Researcher: The target is an Rrf2 family transcriptional regulator from Planctomycetia, possibly one domain of it: MTPYGKTAQTAIAAISRLAEMYDPVKRVKLNSAEIAENRKMPQPVVAKVLTILSQAGLVNGSPGPGGGYWLARNPEMVTLYDVVSLFERQEENVSCPFGPHYCGTGPHCPMHFDLLKVREQMISFLRGCSLARFVGWKPGQPATDSHSTRQLPILPMI

The starting binder is an antibody Fv: VH: EVQLLESGGGLVQPGGSLRLSCAASGFSFRASEMGWVRQAPGKGLEWVSSISGSGLRIYYADSVKGRFTISRDNSKNTLYLQMNSLRAEDTAVYYCAKITYLGGGPNFDYWGQGTLVTVSS VL: DIQMTQSPSSLSASVGDRVTITCRASQYIELSLNWYQQKPGKAPKLLIYSLDNLQSGVPSRFSGSGSGTDFTLTISSLQPEDFATYYCQQTKNDIATFGQGTKVEIK

Here is the predicted structure of the unmutated complex.
Amino acid sequence: MTPYGKTAQTAIAAISRLAEMYDPVKRVKLNSAEIAENRKMPQPVVAKVLTILSQAGLVNGSPGPGGGYWLARNPEMVTLYDVVSLFERQEENVSCPFGPHYCGTGPHCPMHFDLLKVREQMISFLRGCSLARFVGWKPGQPATDSHSTRQLPILPMI
Amino acid sequence: EVQLLESGGGLVQPGGSLRLSCAASGFSFRASEMGWVRQAPGKGLEWVSSISGSGLRIYYADSVKGRFTISRDNSKNTLYLQMNSLRAEDTAVYYCAKITYLGGGPNFDYWGQGTLVTVSS
Amino acid sequence: DIQMTQSPSSLSASVGDRVTITCRASQYIELSLNWYQQKPGKAPKLLIYSLDNLQSGVPSRFSGSGSGTDFTLTISSLQPEDFATYYCQQTKNDIATFGQGTKVEIK
């Protein structure tokens, strides 16, 4: 469960793929189809987020044969929060485990402030985590290194 | 150890300009959000401006919008505040501050010693 | 614009007293409230972030509480080194706004 919606998730997936291929000397270009295949996401959605990232100056793109996208900025300078904030009007979402009618328009549930603290920790992570963590990352590297990040397990609630 | 050192303050006439600098060390400057906070003599703290590591997110207080410009040079670990069209009410000690998000919102957890700007004819 | 109003503007207290300082936000800011201490001639120091979390090195006599729009800094037993001006700061929406400050004087 994340403090951002599906579009922002797609944008992180796309730009992190470009960060994995980042080389300060050799420009590696990827088109939206290549990114979508690697991330197992629909190409039209990936193409949409890449356009928004390009308009924001986070990626560059070139059209035509041999075209594609690449990072416009040093990945150390770009946080996951920089990416998420382009798509987030939507901090509306403290996700309530009892469903939206408890924390939607009704009174706060008993866990409301605890859930706000959890959301704050997740946002703090996004603001402290740069795209540099993806540079040169390959599957199978240890996750306990302070410079490494692995996807956390997704656990259902009862 | 986090260190922040402001410079560039001084006496200037109304309508004049100054550029403040803040030299940073002891942390990853380019990954950190930075801000300026000022304090008029005998008065409280007033946030002035903030800038993200990438420069993508820049914010200004309404009192300075259009006159002040925050910028950074990540290769020199230096934060800047360009102050134009200065007014007497801009007289203050200007602090450079490092921003962290330990609780998810911006915290000014490290501050420089400040540099005094005096706007007077 | 979120406005922060502190009260009182100043107070005097004796060593060992329990001191409370209040801060009111003009709109709901959830947990997004910090407290700072500033001693004369010094830069401010972060005391409490995100409502009730003590910054490293801050004595446990300091605590923060509140909800939504009404917030309190408490010093459970005032010490001579606690003579300072205290500021609240809202952090909602990445725009920082400070309260006007509360000066604490020790007799």
């Amino acid at each position: 469960m994340t403090p951002y919606g599906k579009t922002a998730q797609t944008a992180i997936a796309a730009i992190s793929r470009l960060a994995e291929m980042y080389d300060p000397v050799k420009r590696v270009k990827l088109n939206s189809a290549e990114i979508a295949e690697n991330r197992k996401m629909p190409q039209p959605v990936v193409a949409k987020v890449l356009t928004i990232l390009s308009q924001a100056g986070l990626v560059n793109g070139s059209p035509g044969p041999g075209g594609g996208y690449w990072l416009a900025r040093n990945p150390e300078m770009v946080t996951l929060y920089d990416v998420v904030s382009l798509f987030e009007r939507q901090e509306e979402n403290v996700s309530c485990p009892f469903g939206p009618h408890y924390c939607g328009t009704g009174p706060h549930c008993p866990m409301h402030f605890d859930l706000l603290k959890v959301r704050e920790q997740m946002i703090s992570f996004l603001r402290g985590c740069s795209l540099a963590r993806f540079v040169g990352w390959k599957p199978g590297q240890p996750a306990t290194d302070s410079h490494s990040t692995r996807q956390l397990p997704i656990l259902p609630m009862i | 150890e986090v260190q922040l050192l402001e410079s560039g303050g001084g006496l200037v006439q109304p309508g004049g300009s100054l550029r403040l600098s803040c030299a940073a060390s002891g942390f990853s400057f380019r990954a950190s959000e930075m801000g300026w906070v000022r304090q008029a003599p005998g008065k409280g703290l007033e946030w002035v401006s903030s800038i993200s590591g990438s420069g993508l997110r820049i914010y200004y207080a309404d009192s300075v919008k259009g006159r002040f410009t925050i910028s950074r040079d990540n290769s020199k670990n230096t934060l800047y505040l360009q102050m134009n069209s200065l007014r007497a009410e801009d007289t203050a000690v200007y602090y450079c501050a490092k921003i962290t998000y330990l609780g998810g919102g911006p915290n000014f957890d490290y501050w420089g010693q400040g540099t005094l700007v005096t706007v007077s004819s | 614009d979120i406005q922060m109003t502190q009260s009182p503007s100043s107070l005097s207290a004796s060593v060992g007293d329990r001191v409370t300082i209040t801060c009111r936000a003009s709109q709901y800011i959830e947990l997004s409230l910090n407290w700072y201490q500033q001693k004369p001639g010094k830069a401010p120091k972060l005391l409490i972030y995100s409502l009730d979390n003590l910054q490293s090195g801050v004595p446990s006599r300091f605590s923060g509480s509140g909800s939504g729009t009404d917030f309190t800094l408490t010093i459970s037993s005032l010490q001579p080194e606690d003579f300072a001006t205290y500021y609240c700061q809202q952090t909602k929406n990445d725009i920082a706004t400070f309260g006007q400050g509360t000066k604490v004087e020790i007799k």

What does the site look like?

Modeller: The structures and outcomes here all come from computation, with no measured affinities behind them. Numbering is sequential along each chain. Heavy-chain Arg30 and Arg57 form salt bridges with target Glu76 and Asp82 respectively, while heavy-chain Glu33 and light-chain Asp94 pair with target Arg127. Light-chain Leu31 lies against a target helix at Phe113, Leu116, Lys117 and Glu120.

Researcher: Does binding survive heavy-chain Y101F intact?

Modeller: Yes, and it is predicted to improve. In CDR-H3, the tyrosine rests against target Arg127 and hydrogen-bonds to it. Phenylalanine gives up that bond but keeps the packing and a backbone hydrogen bond to target Ser124. The hydroxyl seems dispensable, though the contacts don't explain the gain. This mutant becomes the incumbent, the design that further substitutions build on.

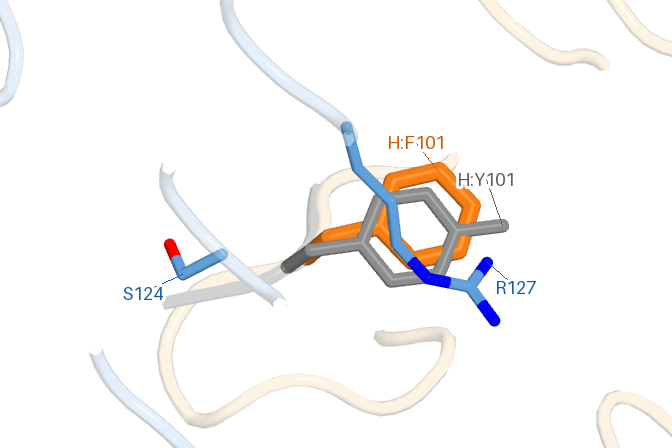
Heavy-chain Y101F is shown with the old side chain in gray, the new one in orange, and target Ser124 and Arg127 in blue. The close-ups each come from a single predicted structure, whose polar contacts are dashed; the text counts only contacts that most of the models share.

Researcher: Verdict on heavy-chain R57I with heavy-chain G104A?

Modeller: Strongly detrimental, by prediction. Heavy-chain Arg57 in CDR-H2 lies against target Tyr81 and pairs with Asp82, while the backbone of heavy-chain Gly104 in CDR-H3 hydrogen-bonds to target Arg127. The mutant cannot be placed reliably. Isoleucine cannot make the salt bridge, and alanine may restrict the loop, but their effects can't be separated.

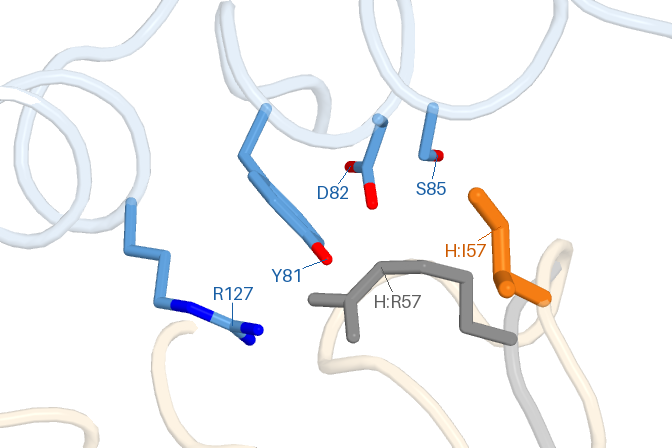
Heavy-chain R57I is shown with target Tyr81, Asp82, Ser85 and Arg127.

Researcher: Does heavy-chain G103P improve binding to the target?

Modeller: No, it makes predicted binding far worse. This CDR-H3 glycine only grazes target Glu120 and Ser124, yet the proline mutant has no dependable docking. Proline's ring may forbid a backbone shape the loop needs.

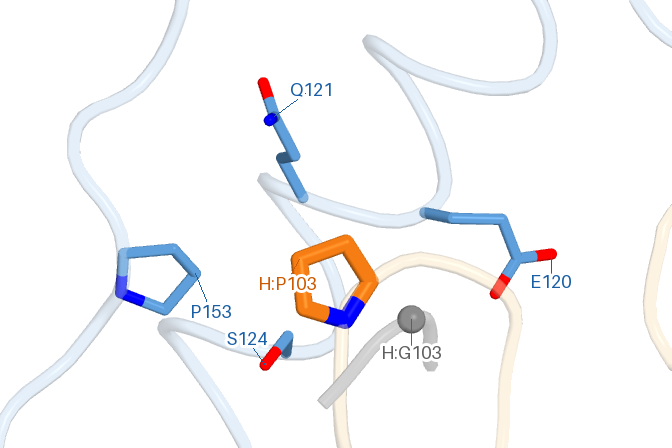
Heavy-chain G103P appears with target Glu120, Gln121 and Ser124.

Researcher: What would you expect from heavy-chain G103N?

Modeller: Expect much weaker binding, likely. The glycine's faint contacts again give way to an uncertain placement. Asparagine is much less restrictive than proline, so simply adding a side chain here may be costly.

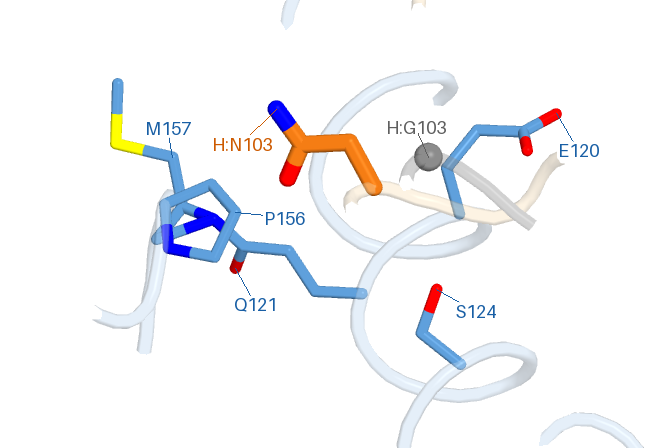
Heavy-chain G103N appears with target Glu120, Gln121 and Ser124.

Researcher: Should light-chain K92N be considered a gain-of-binding mutant?

Modeller: No, it is predicted to lose binding. The CDR-L3 lysine has no lasting contact with the target, and the mutant's position is unresolved, so the contacts don't explain the loss.

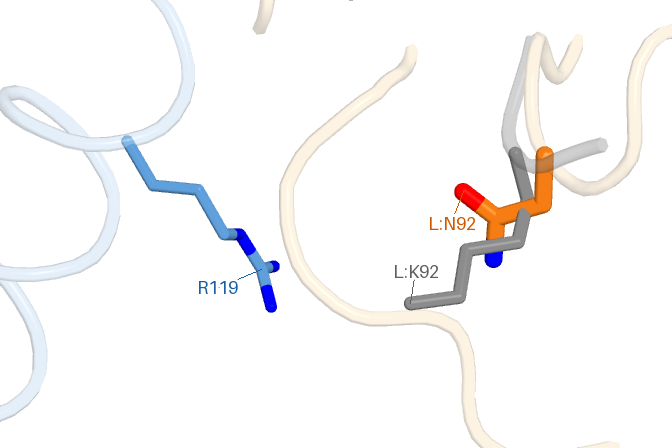
Light-chain K92N is laid onto the incumbent's pose, with target Arg119.

Researcher: How does binding shift, if at all, with light-chain L31D?

Modeller: Computed binding shifts sharply downward. The CDR-L1 leucine nestles against target Phe113, Leu116, Lys117 and Glu120, and no convincing complex emerges with aspartate. A short, charged side chain probably suits this partly greasy patch poorly, and target Glu120 may repel it.

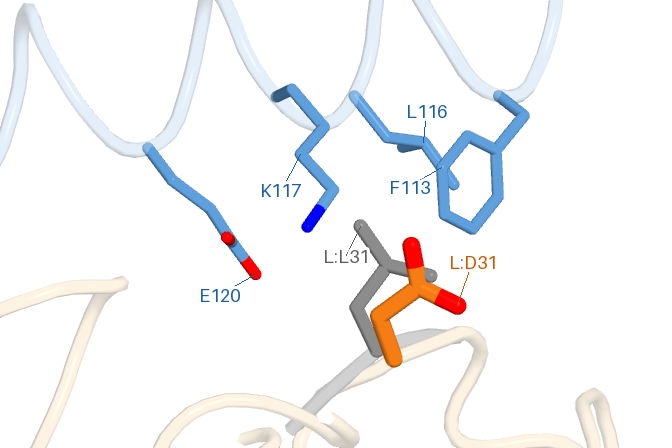
Light-chain L31D is laid onto the incumbent's pose, with target Phe113, Leu116, Lys117 and Glu120.

Researcher: Does binding survive light-chain S32Y intact?

Modeller: Yes, predicted binding is about the same. The CDR-L1 serine scarcely reaches target Glu120, whereas tyrosine presses against it and donates a hydrogen bond. However, light-chain Ser50 loses its own bond to that glutamate, and light-chain Glu30 brings a like charge near it. These changes plausibly cancel, and the incumbent stays.

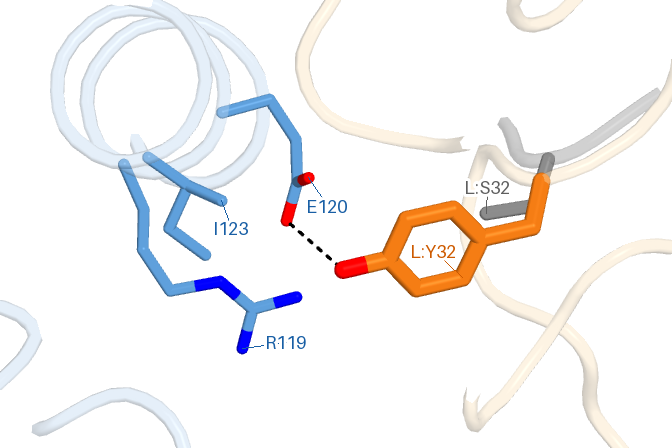
Light-chain S32Y is shown with target Arg119, Glu120 and Ile123.

Researcher: Verdict on heavy-chain F101V?

Modeller: Beneficial, by prediction. Valine keeps the backbone bond to target Ser124 and the packing against Arg127, and also meets target Gly128. Heavy-chain Glu33 regains its salt bridge with target Arg127, and the heavy-chain Gly104 backbone bonds to target Glu120. A compact side chain may let CDR-H3 settle better along the helix. This is the new incumbent.

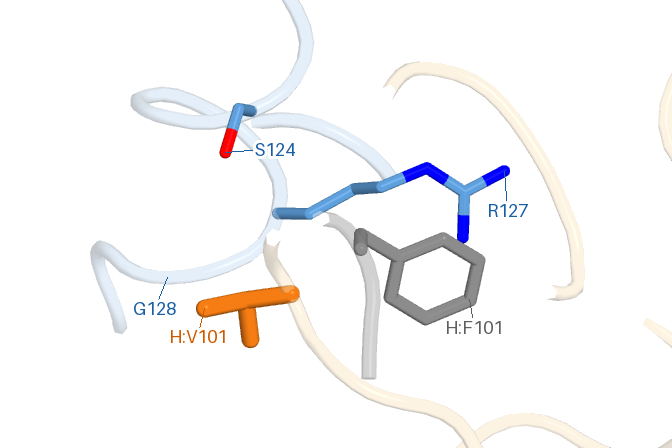
Heavy-chain F101V is shown with target Ser124, Arg127 and Gly128.

Researcher: Does heavy-chain L102Q improve binding to the target?

Modeller: No, it makes modelled binding far worse. The CDR-H3 leucine only brushes target Ser124, and the mutant lacks a trustworthy placement. So little contact doesn't explain the drop, though a hydrophobic residue might support the loop's own shape.

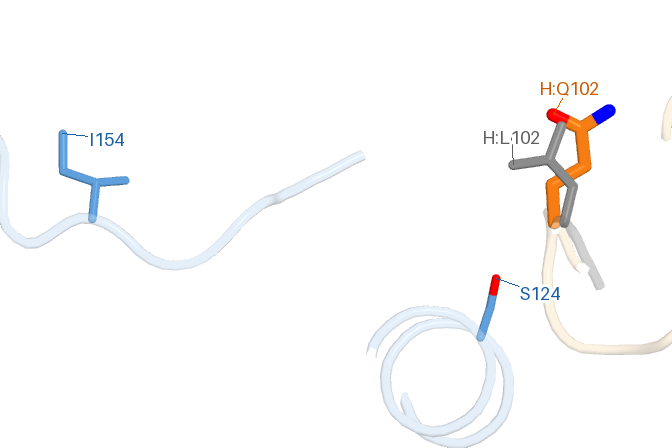
Heavy-chain L102Q appears with target Ser124 and Ile154.

Researcher: What would you expect if heavy-chain G53R and L56F were applied together?

Modeller: Expect stronger binding, probably. Both sit in CDR-H2. The glycine hardly meets target Met77, whereas arginine lies against target Met77 and Thr79 and hydrogen-bonds to the Glu76 backbone. Phenylalanine keeps the leucine's contacts with target Leu58, Asp82 and Leu86, and extends to Ala56 and Arg73.

Elsewhere, heavy-chain Ser54 bonds to target Arg73 through its side chain instead of its backbone and loses a bond to target Asp82. Heavy-chain Arg30 leaves target Met77, and heavy-chain Gly103 gains a backbone bond to target Ser124. The larger side chains seem to fill out the interface, though neither can take the credit alone. Both enter the incumbent.

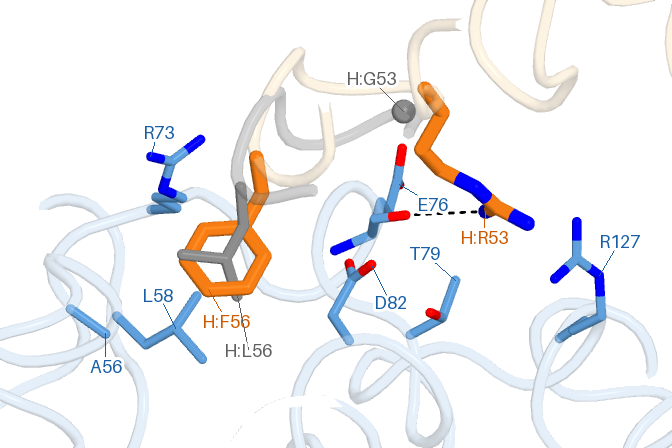
Heavy-chain G53R and L56F are shown with target Ala56, Leu58, Arg73, Glu76, Thr79 and Asp82.

Researcher: Should light-chain L31I be considered a gain-of-binding mutant?

Modeller: No, the predicted effect is neutral. The leucine now rests on target Leu116 and Lys117, and isoleucine keeps both while reaching Glu120. The patch appears to accept either hydrophobic shape. Leucine stays.

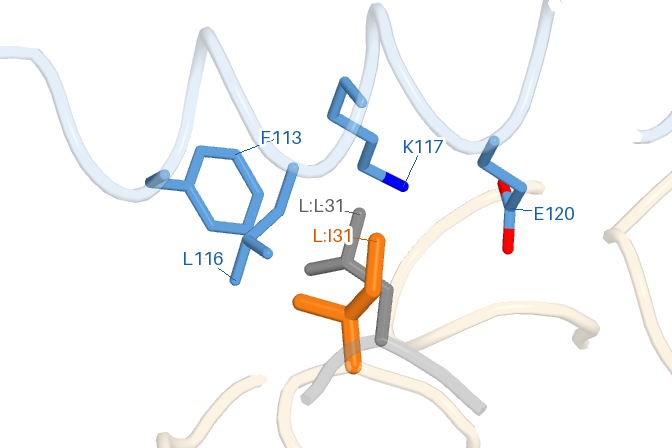
Light-chain L31I appears with target Phe113, Leu116, Lys117 and Glu120.

Researcher: How does binding shift, if at all, with heavy-chain R30P and G103M?

Modeller: Predicted binding shifts downward. In CDR-H1, the arginine's salt bridge with target Glu76 gives way to a proline that just skims target Met77. Methionine loses the glycine's backbone bond to target Ser124, while the heavy-chain Gly104 backbone switches from target Glu120 to Ser124. Either substitution could be responsible.

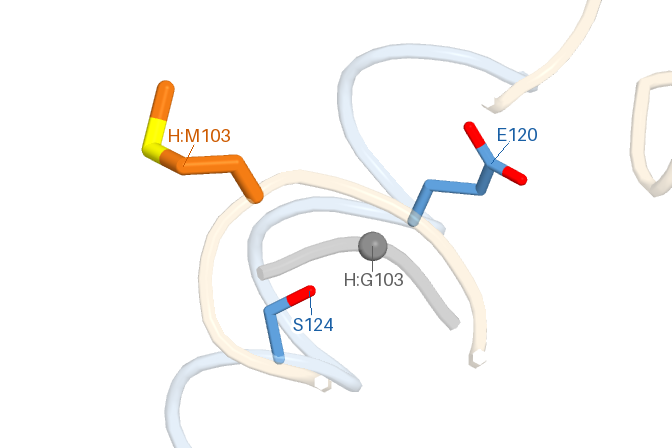
Heavy-chain G103M is shown with target Glu120 and Ser124.

Researcher: Does binding survive heavy-chain G103P intact in the present incumbent?

Modeller: No, it is predicted to weaken greatly. Proline lies against target Glu120, Gln121 and Ser124, but the glycine's backbone bond to Ser124 is gone. The light chain suffers too: its Ser50 loses the bond to target Glu120, its Asp52 the salt bridge with target Lys117, and its Asp94 the packing against target Tyr81. A stiffer loop may unseat the wider interface.

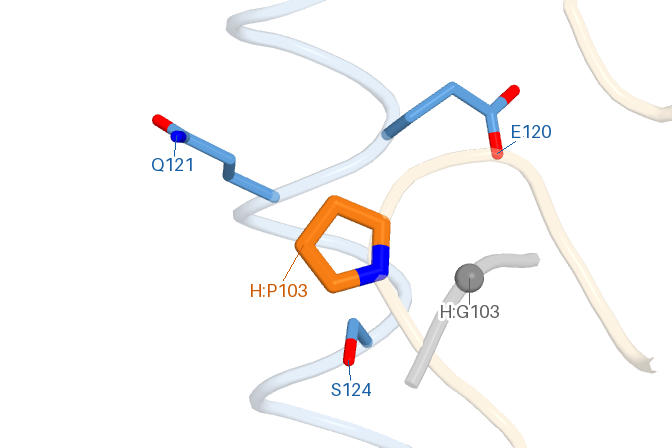
Heavy-chain G103P is shown with target Glu120, Gln121 and Ser124.

Researcher: Verdict on heavy-chain G104E with light-chain Y28Q?

Modeller: Neutral, as computed. Glutamate trades the glycine's backbone bond to target Glu120 for a salt bridge with target Arg119 and packing against Glu120 and Ile123. In CDR-L1, the tyrosine leans on target His108 and hydrogen-bonds to His112, while glutamine holds no stable contact. Heavy-chain Arg53 also leaves target Met77, and heavy-chain Val101 loses its bond to target Ser124. Gains may offset losses, and neither substitution is kept.

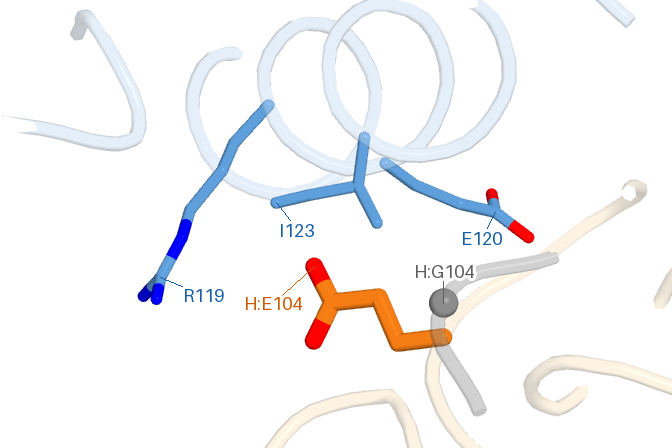
Heavy-chain G104E appears with target Arg119, Glu120 and Ile123.

Researcher: Which design is best overall?

Modeller: The incumbent, carrying heavy-chain G53R, L56F and Y101V. It is predicted to bind far better than the start, with moderate confidence in its interface: VH: EVQLLESGGGLVQPGGSLRLSCAASGFSFRASEMGWVRQAPGKGLEWVSSISRSGFRIYYADSVKGRFTISRDNSKNTLYLQMNSLRAEDTAVYYCAKITVLGGGPNFDYWGQGTLVTVSS VL: DIQMTQSPSSLSASVGDRVTITCRASQYIELSLNWYQQKPGKAPKLLIYSLDNLQSGVPSRFSGSGSGTDFTLTISSLQPEDFATYYCQQTKNDIATFGQGTKVEIK

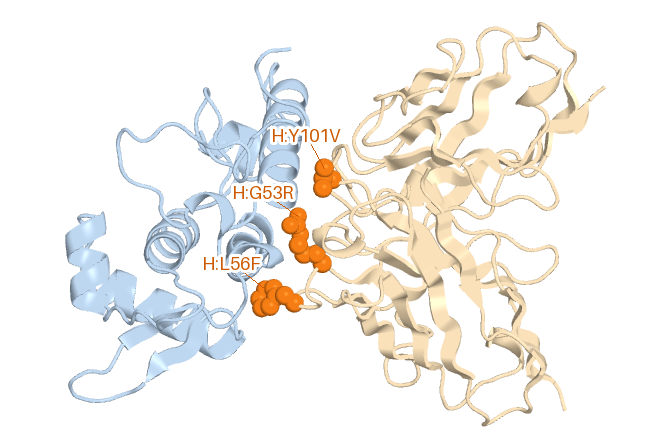
The whole final complex shows the target in pale blue, the binder in pale orange, and the side chains that differ from the start as orange spheres.

Researcher: What does this target want from a binder?

Modeller: The predictions favor a CDR-H3 that follows the target helix from Glu120 to Gly128 with backbone hydrogen bonds, using compact heavy-chain Val101, hydrophobic Leu102 and flexible Gly103. In CDR-H2 they favor long heavy-chain Arg53 together with aromatic Phe56, covering target Met77, Leu58 and Leu86. Light-chain position 31 suits leucine or isoleucine against target Leu116 and Lys117.

The favored design also keeps its charge pairs: heavy-chain Arg30 and Arg57 with target Glu76 and Asp82, light-chain Asp52 with target Lys117, and heavy-chain Glu33 and light-chain Asp94 with target Arg127.

The predictions argue against proline or asparagine at heavy-chain 103, glutamine at heavy-chain 102, aspartate at light-chain 31 and asparagine at light-chain 92. A residue with little target contact is not necessarily free to change.